# A nanobody against the aromatic face of a cold-shock protein

Exposed aromatic rings next to charged and hydroxyl-bearing side chains pose a mixed chemical problem: a binder has to cover the rings while replacing the water around any polar groups it buries. Such a site was examined on a cold-shock protein from Cellvibrionales, with a 119-residue nanobody as the binder. All structures and outcomes here were computed by structure prediction, and none was measured in an assay.

Target sequence: MNLSNVSFSLPRRRKAAEGREIGTVKWFSGSKGFGFITRDNGEEIFVHFRSMQKDSKRLGPGLDVEYAIVEGDKGPEAADVVVV

Starting nanobody: QVKLQESGGGLVQPGESLTLSCAVSVRNFRDYILGWYRQAPGKQREMVASIAGSGFTIYLDSVKGRFTVSRDNTKNTVKLQMNSLKPEDTAIYYCNAENVEGDDEAEYWGQGTQVTVSS

Here is the predicted structure of the unmutated complex.
């Protein structure tokens, strides 16, 4: 095996399932029931508390989450959000 | 110390408009989510409208299309334009500020301003 071509595999965010993304919670207001996730491309996507799975952890800044994207009234929003 | 002061409440007829204003005494106003809540006698307090630092807004379904929340980051104010008022909008309206982008989580409330829509 040629050691000069060894690729260092750094720990990375888990690969999302087909049709989903992984992003990082920017902020979430429990009292107001909504927040924003920062996507890998730096864009922000809206999340409402109703889009979280029932047994999901409470969202907080810096948590990694996996979600689907759906089209909402005000643009794309995160759906079926799971803390990963 | 954070202080919130509402103004603009009053007695109006159905179909009329009011503008509520709230002055928020903070140094980093843009870090705060601002909101308007209301509470009618015998009912739970409910969020009416909220506006994030980015300008993103969310509304209670029953006021969508009639109420508009806005913020002025230069004057540290948040306003609620209430059009087509109905008797069921009668309540004490509270300004709310929540810091979600700083190191601490803090939520602050004003004293409230009465809005009464005659029946």

Residues are numbered sequentially along each chain, without an antibody numbering scheme. In the starting model, the nanobody's CDR2 lay over target Phe34, Phe36, Phe46 and Lys74, while CDR1, CDR3 and nearby framework residues gathered around target Trp27, Ser29, Ser31 and Lys32. All mutations were in the nanobody. Each mutant was made from, and compared with, the working design, meaning the best one up to that point.

## CDR2 and the phenylalanine patch

The first mutant combined F56W and I58V in CDR2. Phe56 had packed against target Phe34, Phe36, Phe46 and Lys74, and Ile58 against Phe34. The mutant was predicted to be the stronger binder and became the working design. Trp56 gave up Phe34 but reached target Glu77, Val58 touched both Phe34 and Phe46, and nanobody Asp61 formed a salt bridge with target Arg50. A broader ring beside a smaller neighbour may have fitted the patch better, although neither mutation was tested alone.

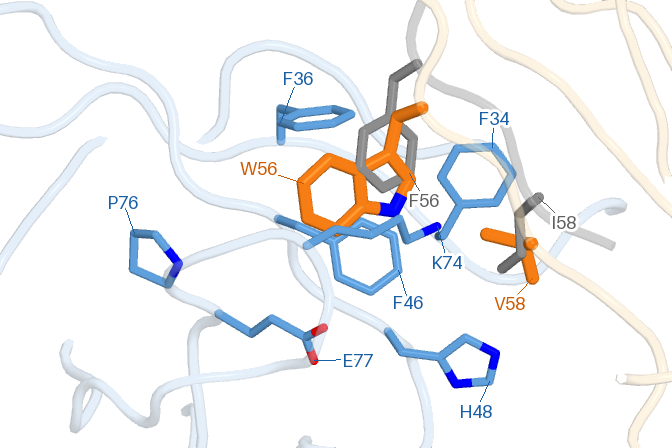
F56W and I58V with target Phe34, Phe36, Phe46, Lys74 and Glu77, showing old side chains in gray, new ones in orange and target residues in blue. These views use one predicted model apiece and draw its polar contacts as dashes; the description keeps to bonds found in a majority of the models.

W56Y was paired with E98N in CDR3. Trp56 had spanned target Phe36, Phe46, Lys74 and Glu77, while Glu98 had hydrogen-bonded to target Ser29 and Ser31 and formed a salt bridge with Lys32. Predicted affinity was sharply down. Tyr56 lacked the Glu77 contact. Asn98 hydrogen-bonded to Ser31 and Lys32 but could not form a salt bridge, and the one from nanobody Glu107 to Lys32 also disappeared. Lost charge pairing plausibly outweighed the new contacts made elsewhere, though the smaller ring may have contributed.

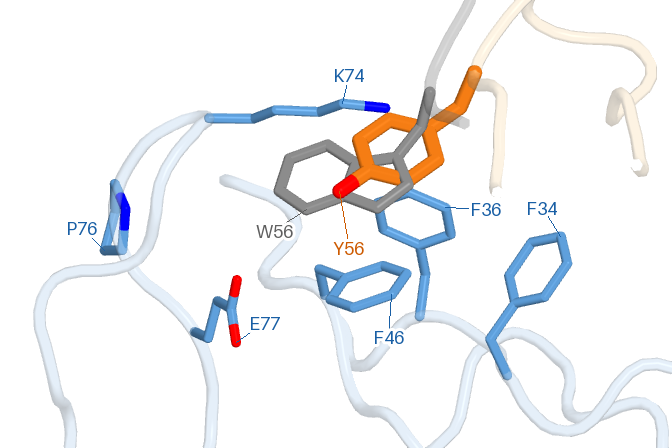
W56Y with target Phe36, Phe46, Lys74 and Glu77.

Another mutant carried I33L and W56L, replacing the CDR1 isoleucine that lay against target Trp27 and Lys32 along with the tryptophan on the phenylalanine patch. With both in place, modelled binding was weaker than for the working design. Leu33 additionally reached target Phe34, but Leu56 retained only Phe36 and Phe46, and the Asp61 salt bridge was lost. Leucine was probably too small to cover the same surface as an indole ring.

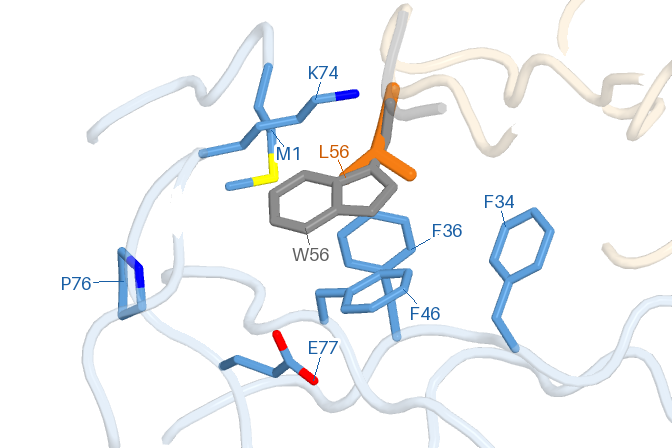
W56L with target Phe36, Phe46, Lys74 and Glu77.

S54N altered a CDR2 serine that had only grazed target Phe36. The model expected binding to rise, and the mutation joined the working design. Asn54 packed on Phe36 and hydrogen-bonded to target Glu44, suggesting that a flat, polar amide suited this boundary between ring and carboxylate. The predicted gain came despite loss of the salt bridge between nanobody Asp61 and target Arg50.

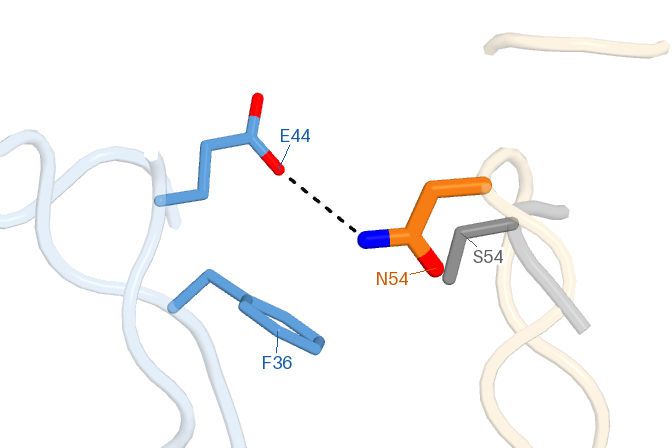
S54N with target Phe36 and Glu44.

## The span from Trp27 to Phe46

I33Y and N54R replaced Ile33, which rested on target Trp27 and Lys32, and Asn54, which met Phe36 and Glu44. Predicted binding was greatly reduced. The complex could not be modelled with confidence, so no new contacts could be assigned. Either larger side chain might have disturbed the fit.

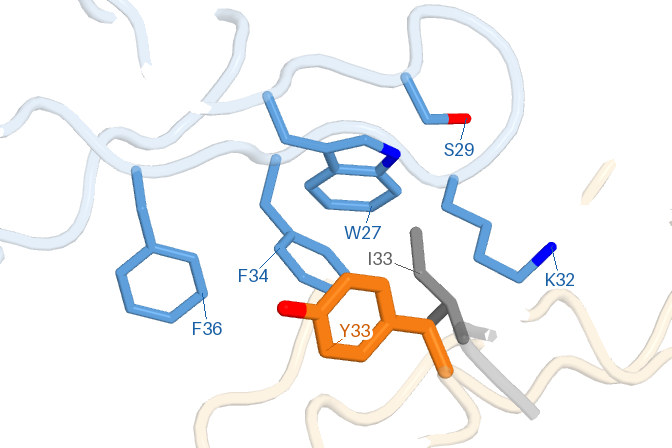
I33Y with target Trp27, Ser29, Lys32, Phe34 and Phe36.

W56L was also combined with V100L. In the working design, Trp56 touched target Phe36, Phe46 and Lys74, and Val100 in CDR3 touched Trp27. The pair greatly weakened the computed interaction. Leu100 extended to target Ser29, but Leu56 again fell short of Lys74. Nanobody Ala52 left Trp27, and Asn54 lost both Phe36 and Glu44. CDR2 appeared to have shifted, and neither the returning Asp61 salt bridge nor new hydrogen bonds from nanobody Tyr37 to target Ser31 made up for it.

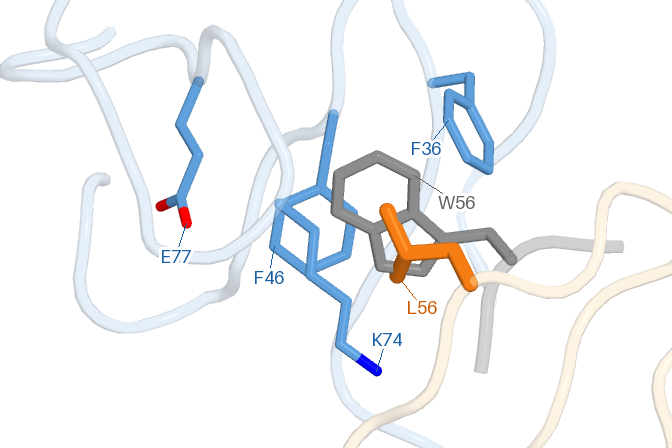
W56L with target Phe36, Phe46, Lys74 and Glu77.

N54T and V58F changed the residues that met target Phe36 and Glu44 on one side of CDR2, and Phe34 and Phe46 on the other. This mutant was predicted to be a much weaker binder than the working design. Thr54 made no stable contact, and Phe58 kept Phe34 but exchanged Phe46 for target His48. Threonine was probably too short to stand in for asparagine, and the new ring may not have fitted where valine had.

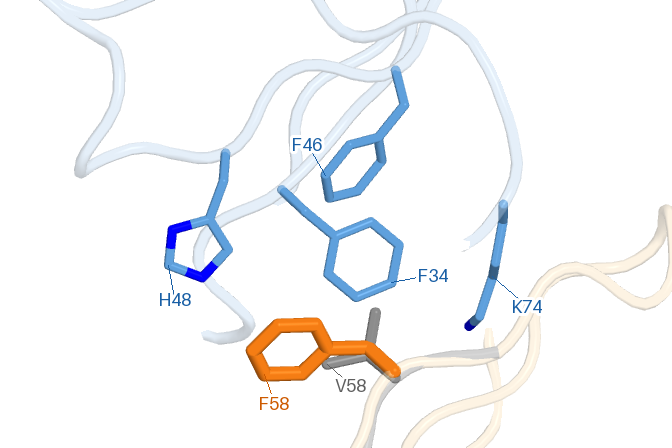
V58F with target Phe34, Phe46, His48 and Lys74.

G55N added a side chain at a CDR2 position with no lasting target contact. Predicted affinity was essentially flat, and the mutation was not retained. Asn55 likewise stayed clear of the target, which probably explained its neutrality.

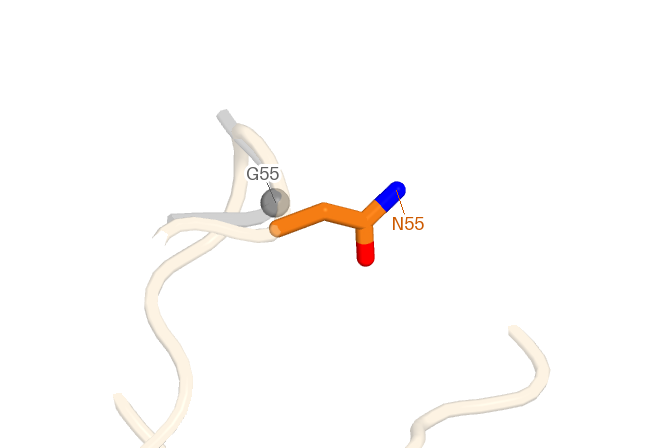
G55N, with no target residue near enough to be drawn.

I33T was combined with V58F, changing the contacts with target Trp27 and Lys32 and with Phe34 and Phe46, respectively. With these in place, modelled binding was weaker. Thr33 kept the same partners, whereas Phe58 again traded Phe46 for His48, and nanobody Asn54 came off target Phe36. The recurring trade suggested a poor fit for phenylalanine, although a polar threonine against Trp27 could also have been costly.

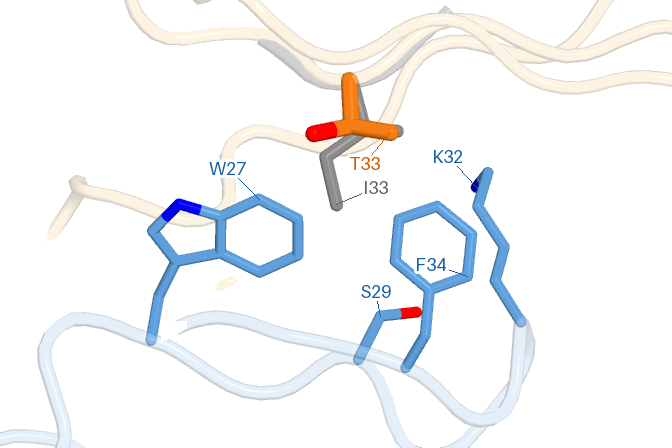
I33T with target Trp27, Ser29, Lys32 and Phe34.

## The surroundings of Lys32

E105N neutralised a CDR3 glutamate that had no persistent contact with the target. The model expected binding to hold, and the working design was left as it was. Asn105 hydrogen-bonded to the backbone of target Phe28, but such a peripheral bond may have been worth little more than the bond to water it replaced.

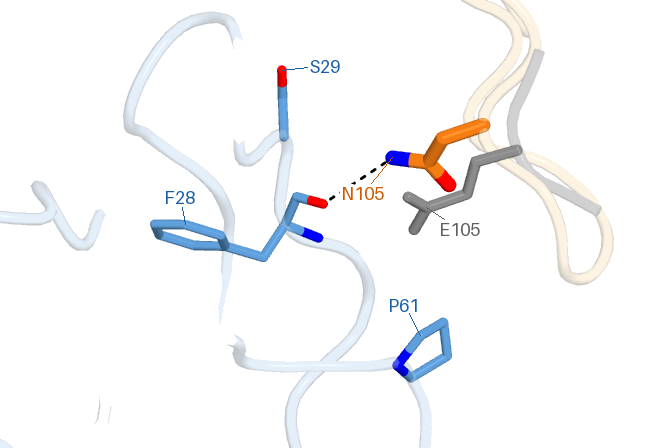
E105N with target Phe28, Ser29 and Pro61.

I33M alone replaced the branched side chain lying against target Trp27 and Lys32. Predicted binding was markedly reduced. Met33 kept both partners and reached target Phe34, and nanobody Ser50 gained contact with Lys32, so the contacts did not explain the loss. A longer, flexible chain may have been hard to accommodate with Ser50 still present.

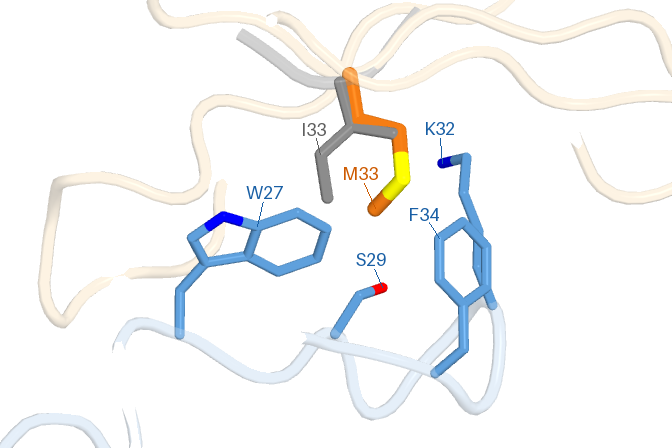
I33M with target Trp27, Ser29, Lys32 and Phe34.

I33F was paired with S50G, which removed a CDR2 side chain that had touched target Phe34; Ile33 had again been resting on Trp27 and Lys32. Together they left the computed interaction about the same and were not carried forward. Phe33 touched Trp27, Lys32 and Phe34, while Gly50 made no stable contact. Nanobody Glu101 picked up Trp27, but Ala52, Asn54 and Val58 lost their contacts with Trp27, Phe36 and Phe34, respectively. Glycine may have made room for the ring, with gains and losses roughly cancelling.

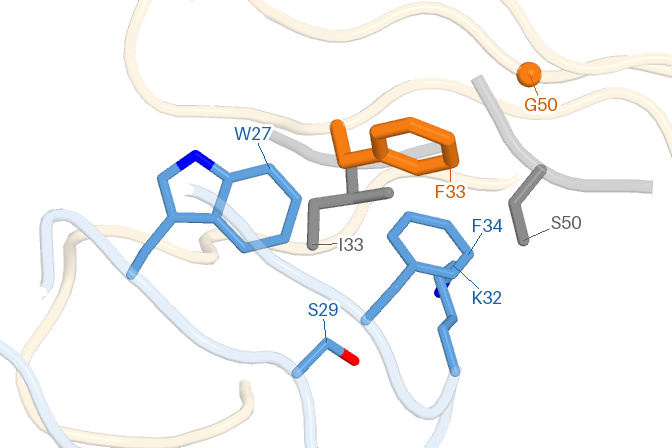
I33F and S50G with target Trp27, Ser29, Lys32 and Phe34.

E98M removed the carboxylate that engaged target Ser29, Ser31 and Lys32. The mutant was predicted to be a far weaker binder. Met98 lay against Ser29 and Lys32 without the hydrogen bonds or salt bridge, and nanobody Glu107 lost its bond to Ser31, although Tyr37 gained one to Lys32. Because methionine is similar in length to glutamate, this single mutation pointed to the charged, hydrogen-bonding tip as the important feature.

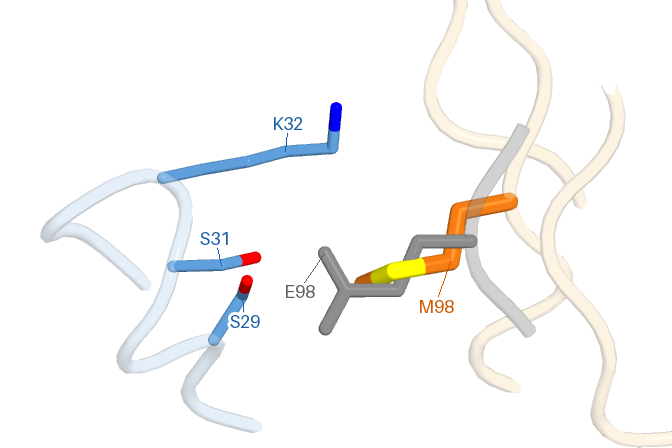
E98M with target Ser29, Ser31 and Lys32.

T57W and E98Y replaced CDR2 Thr57, whose hydrogen bonding to target Lys74 included a backbone bond, and Glu98, the partner of Ser29, Ser31 and Lys32. Predicted affinity was steeply down. No reliable binding geometry emerged. Loss of the carboxylate was a plausible cause, given E98M, but the effect of Trp57 could not be separated from it.

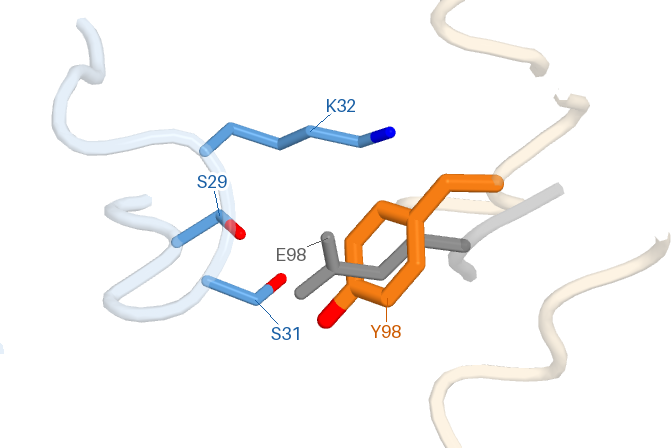
E98Y with target Ser29, Ser31 and Lys32.

## The edge at Phe36 and Glu44

N54I exchanged the amide that met target Phe36 and Glu44 for a hydrocarbon side chain. With isoleucine in place, modelled binding was weaker than for the working design. Ile54 still packed on Phe36 but could not hydrogen-bond to Glu44, suggesting that covering the ring was only part of asparagine's contribution.

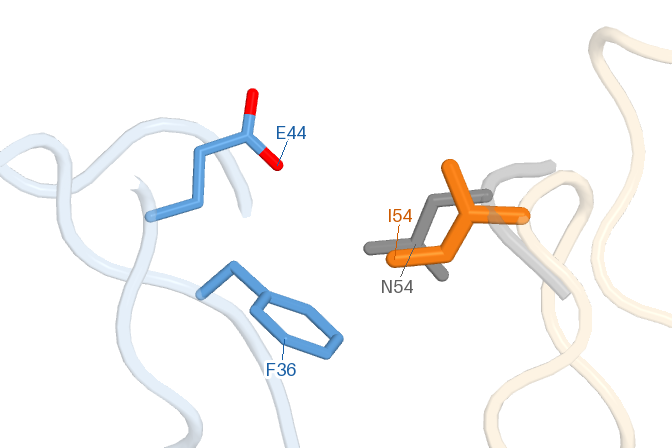
N54I with target Phe36 and Glu44.

N54K put a positive charge in place of the same amide, next to target Phe36 and Glu44. The model expected binding to fall. Lys54 formed no salt bridge with Glu44 and settled on no other target residue, while Ser50 replaced Met47 among the nanobody residues touching target Lys32. The long, flexible chain probably favoured solvent, so opposite charge alone was not enough.

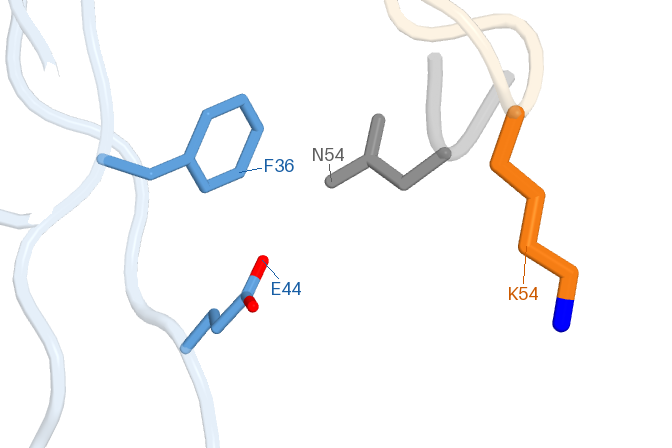
N54K with target Phe36 and Glu44.

## CDR1 and CDR3 beside Ser29 and Lys32

I33V shortened the side chain on target Trp27 and Lys32, and D103T changed a CDR3 residue with no regular target contact. Predicted binding improved, and both mutations entered the working design. Val33 kept the same partners and Thr103 remained out of contact, so the contacts offered no clear explanation. Valine may have fitted more comfortably, but an indirect effect of Thr103 on loop shape or charge could not be excluded.

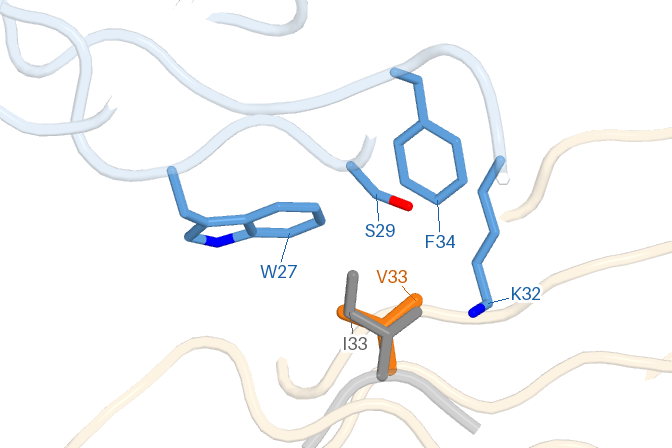
I33V with target Trp27, Ser29, Lys32 and Phe34.

N96T and E98D changed CDR3 Asn96, which hydrogen-bonded to target Lys32, and Glu98, which engaged Ser29, Ser31 and Lys32. The pair severely weakened the computed interaction. Thr96 kept its hydrogen bond and Asp98 still bonded to both serines, but its salt bridge was absent, and nanobody Met47 lost contact with Lys32. Aspartate, one methylene shorter, probably could not reach the serines and the lysine together, although Thr96 may have shared the responsibility.

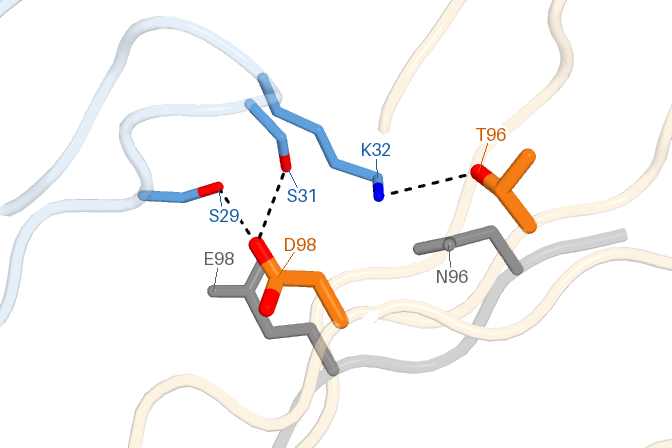
E98D and N96T with target Ser29, Ser31 and Lys32.

## The interface as a whole

The best design carried I33V, S54N, F56W, I58V and D103T. It was predicted to bind far better than the starting nanobody, and its interface was modelled with confidence.

Final nanobody: QVKLQESGGGLVQPGESLTLSCAVSVRNFRDYVLGWYRQAPGKQREMVASIAGNGWTVYLDSVKGRFTVSRDNTKNTVKLQMNSLKPEDTAIYYCNAENVEGTDEAEYWGQGTQVTVSS

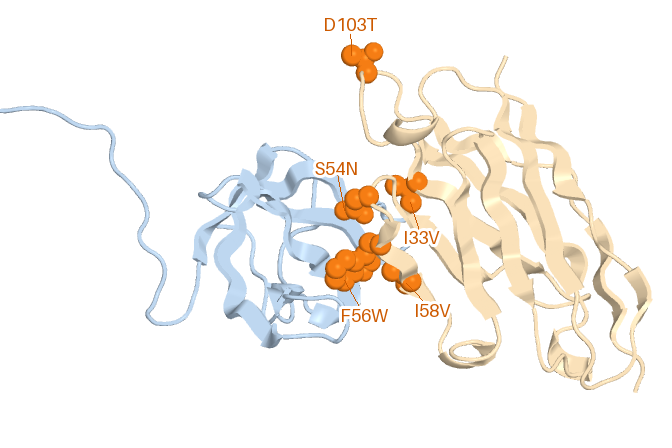
The whole final complex, with the target in pale blue, the nanobody in pale orange and side chains differing from the start as orange spheres.

The predictions favoured a polar cluster around target Ser29, Ser31 and Lys32. Nanobody Glu98 appeared to need both its charge and its length, and it was supported by Asn96 and Glu107, with framework Tyr37 and Met47 packed against the lysine. Beside this cluster, target Trp27 was covered by small hydrophobic residues: Val33, Ala52 and Val100.

On the phenylalanine patch, the predictions favoured a broad tryptophan at nanobody position 56 and a compact valine at 58, with Thr57 hydrogen-bonded to target Lys74. Position 54 did best with asparagine against target Phe36, although its hydrogen bond to Glu44 was not evident in the final model.

The clearest mutations to avoid, each predicted to weaken binding on its own, were methionine at 33 or 98 and isoleucine or lysine at 54. Smaller residues at 56 and phenylalanine at 58 also fared poorly, but were seen only alongside other mutations. Overall, the predictions favoured closely fitted side chains and intact charge pairing at target Lys32 over simply adding contacts.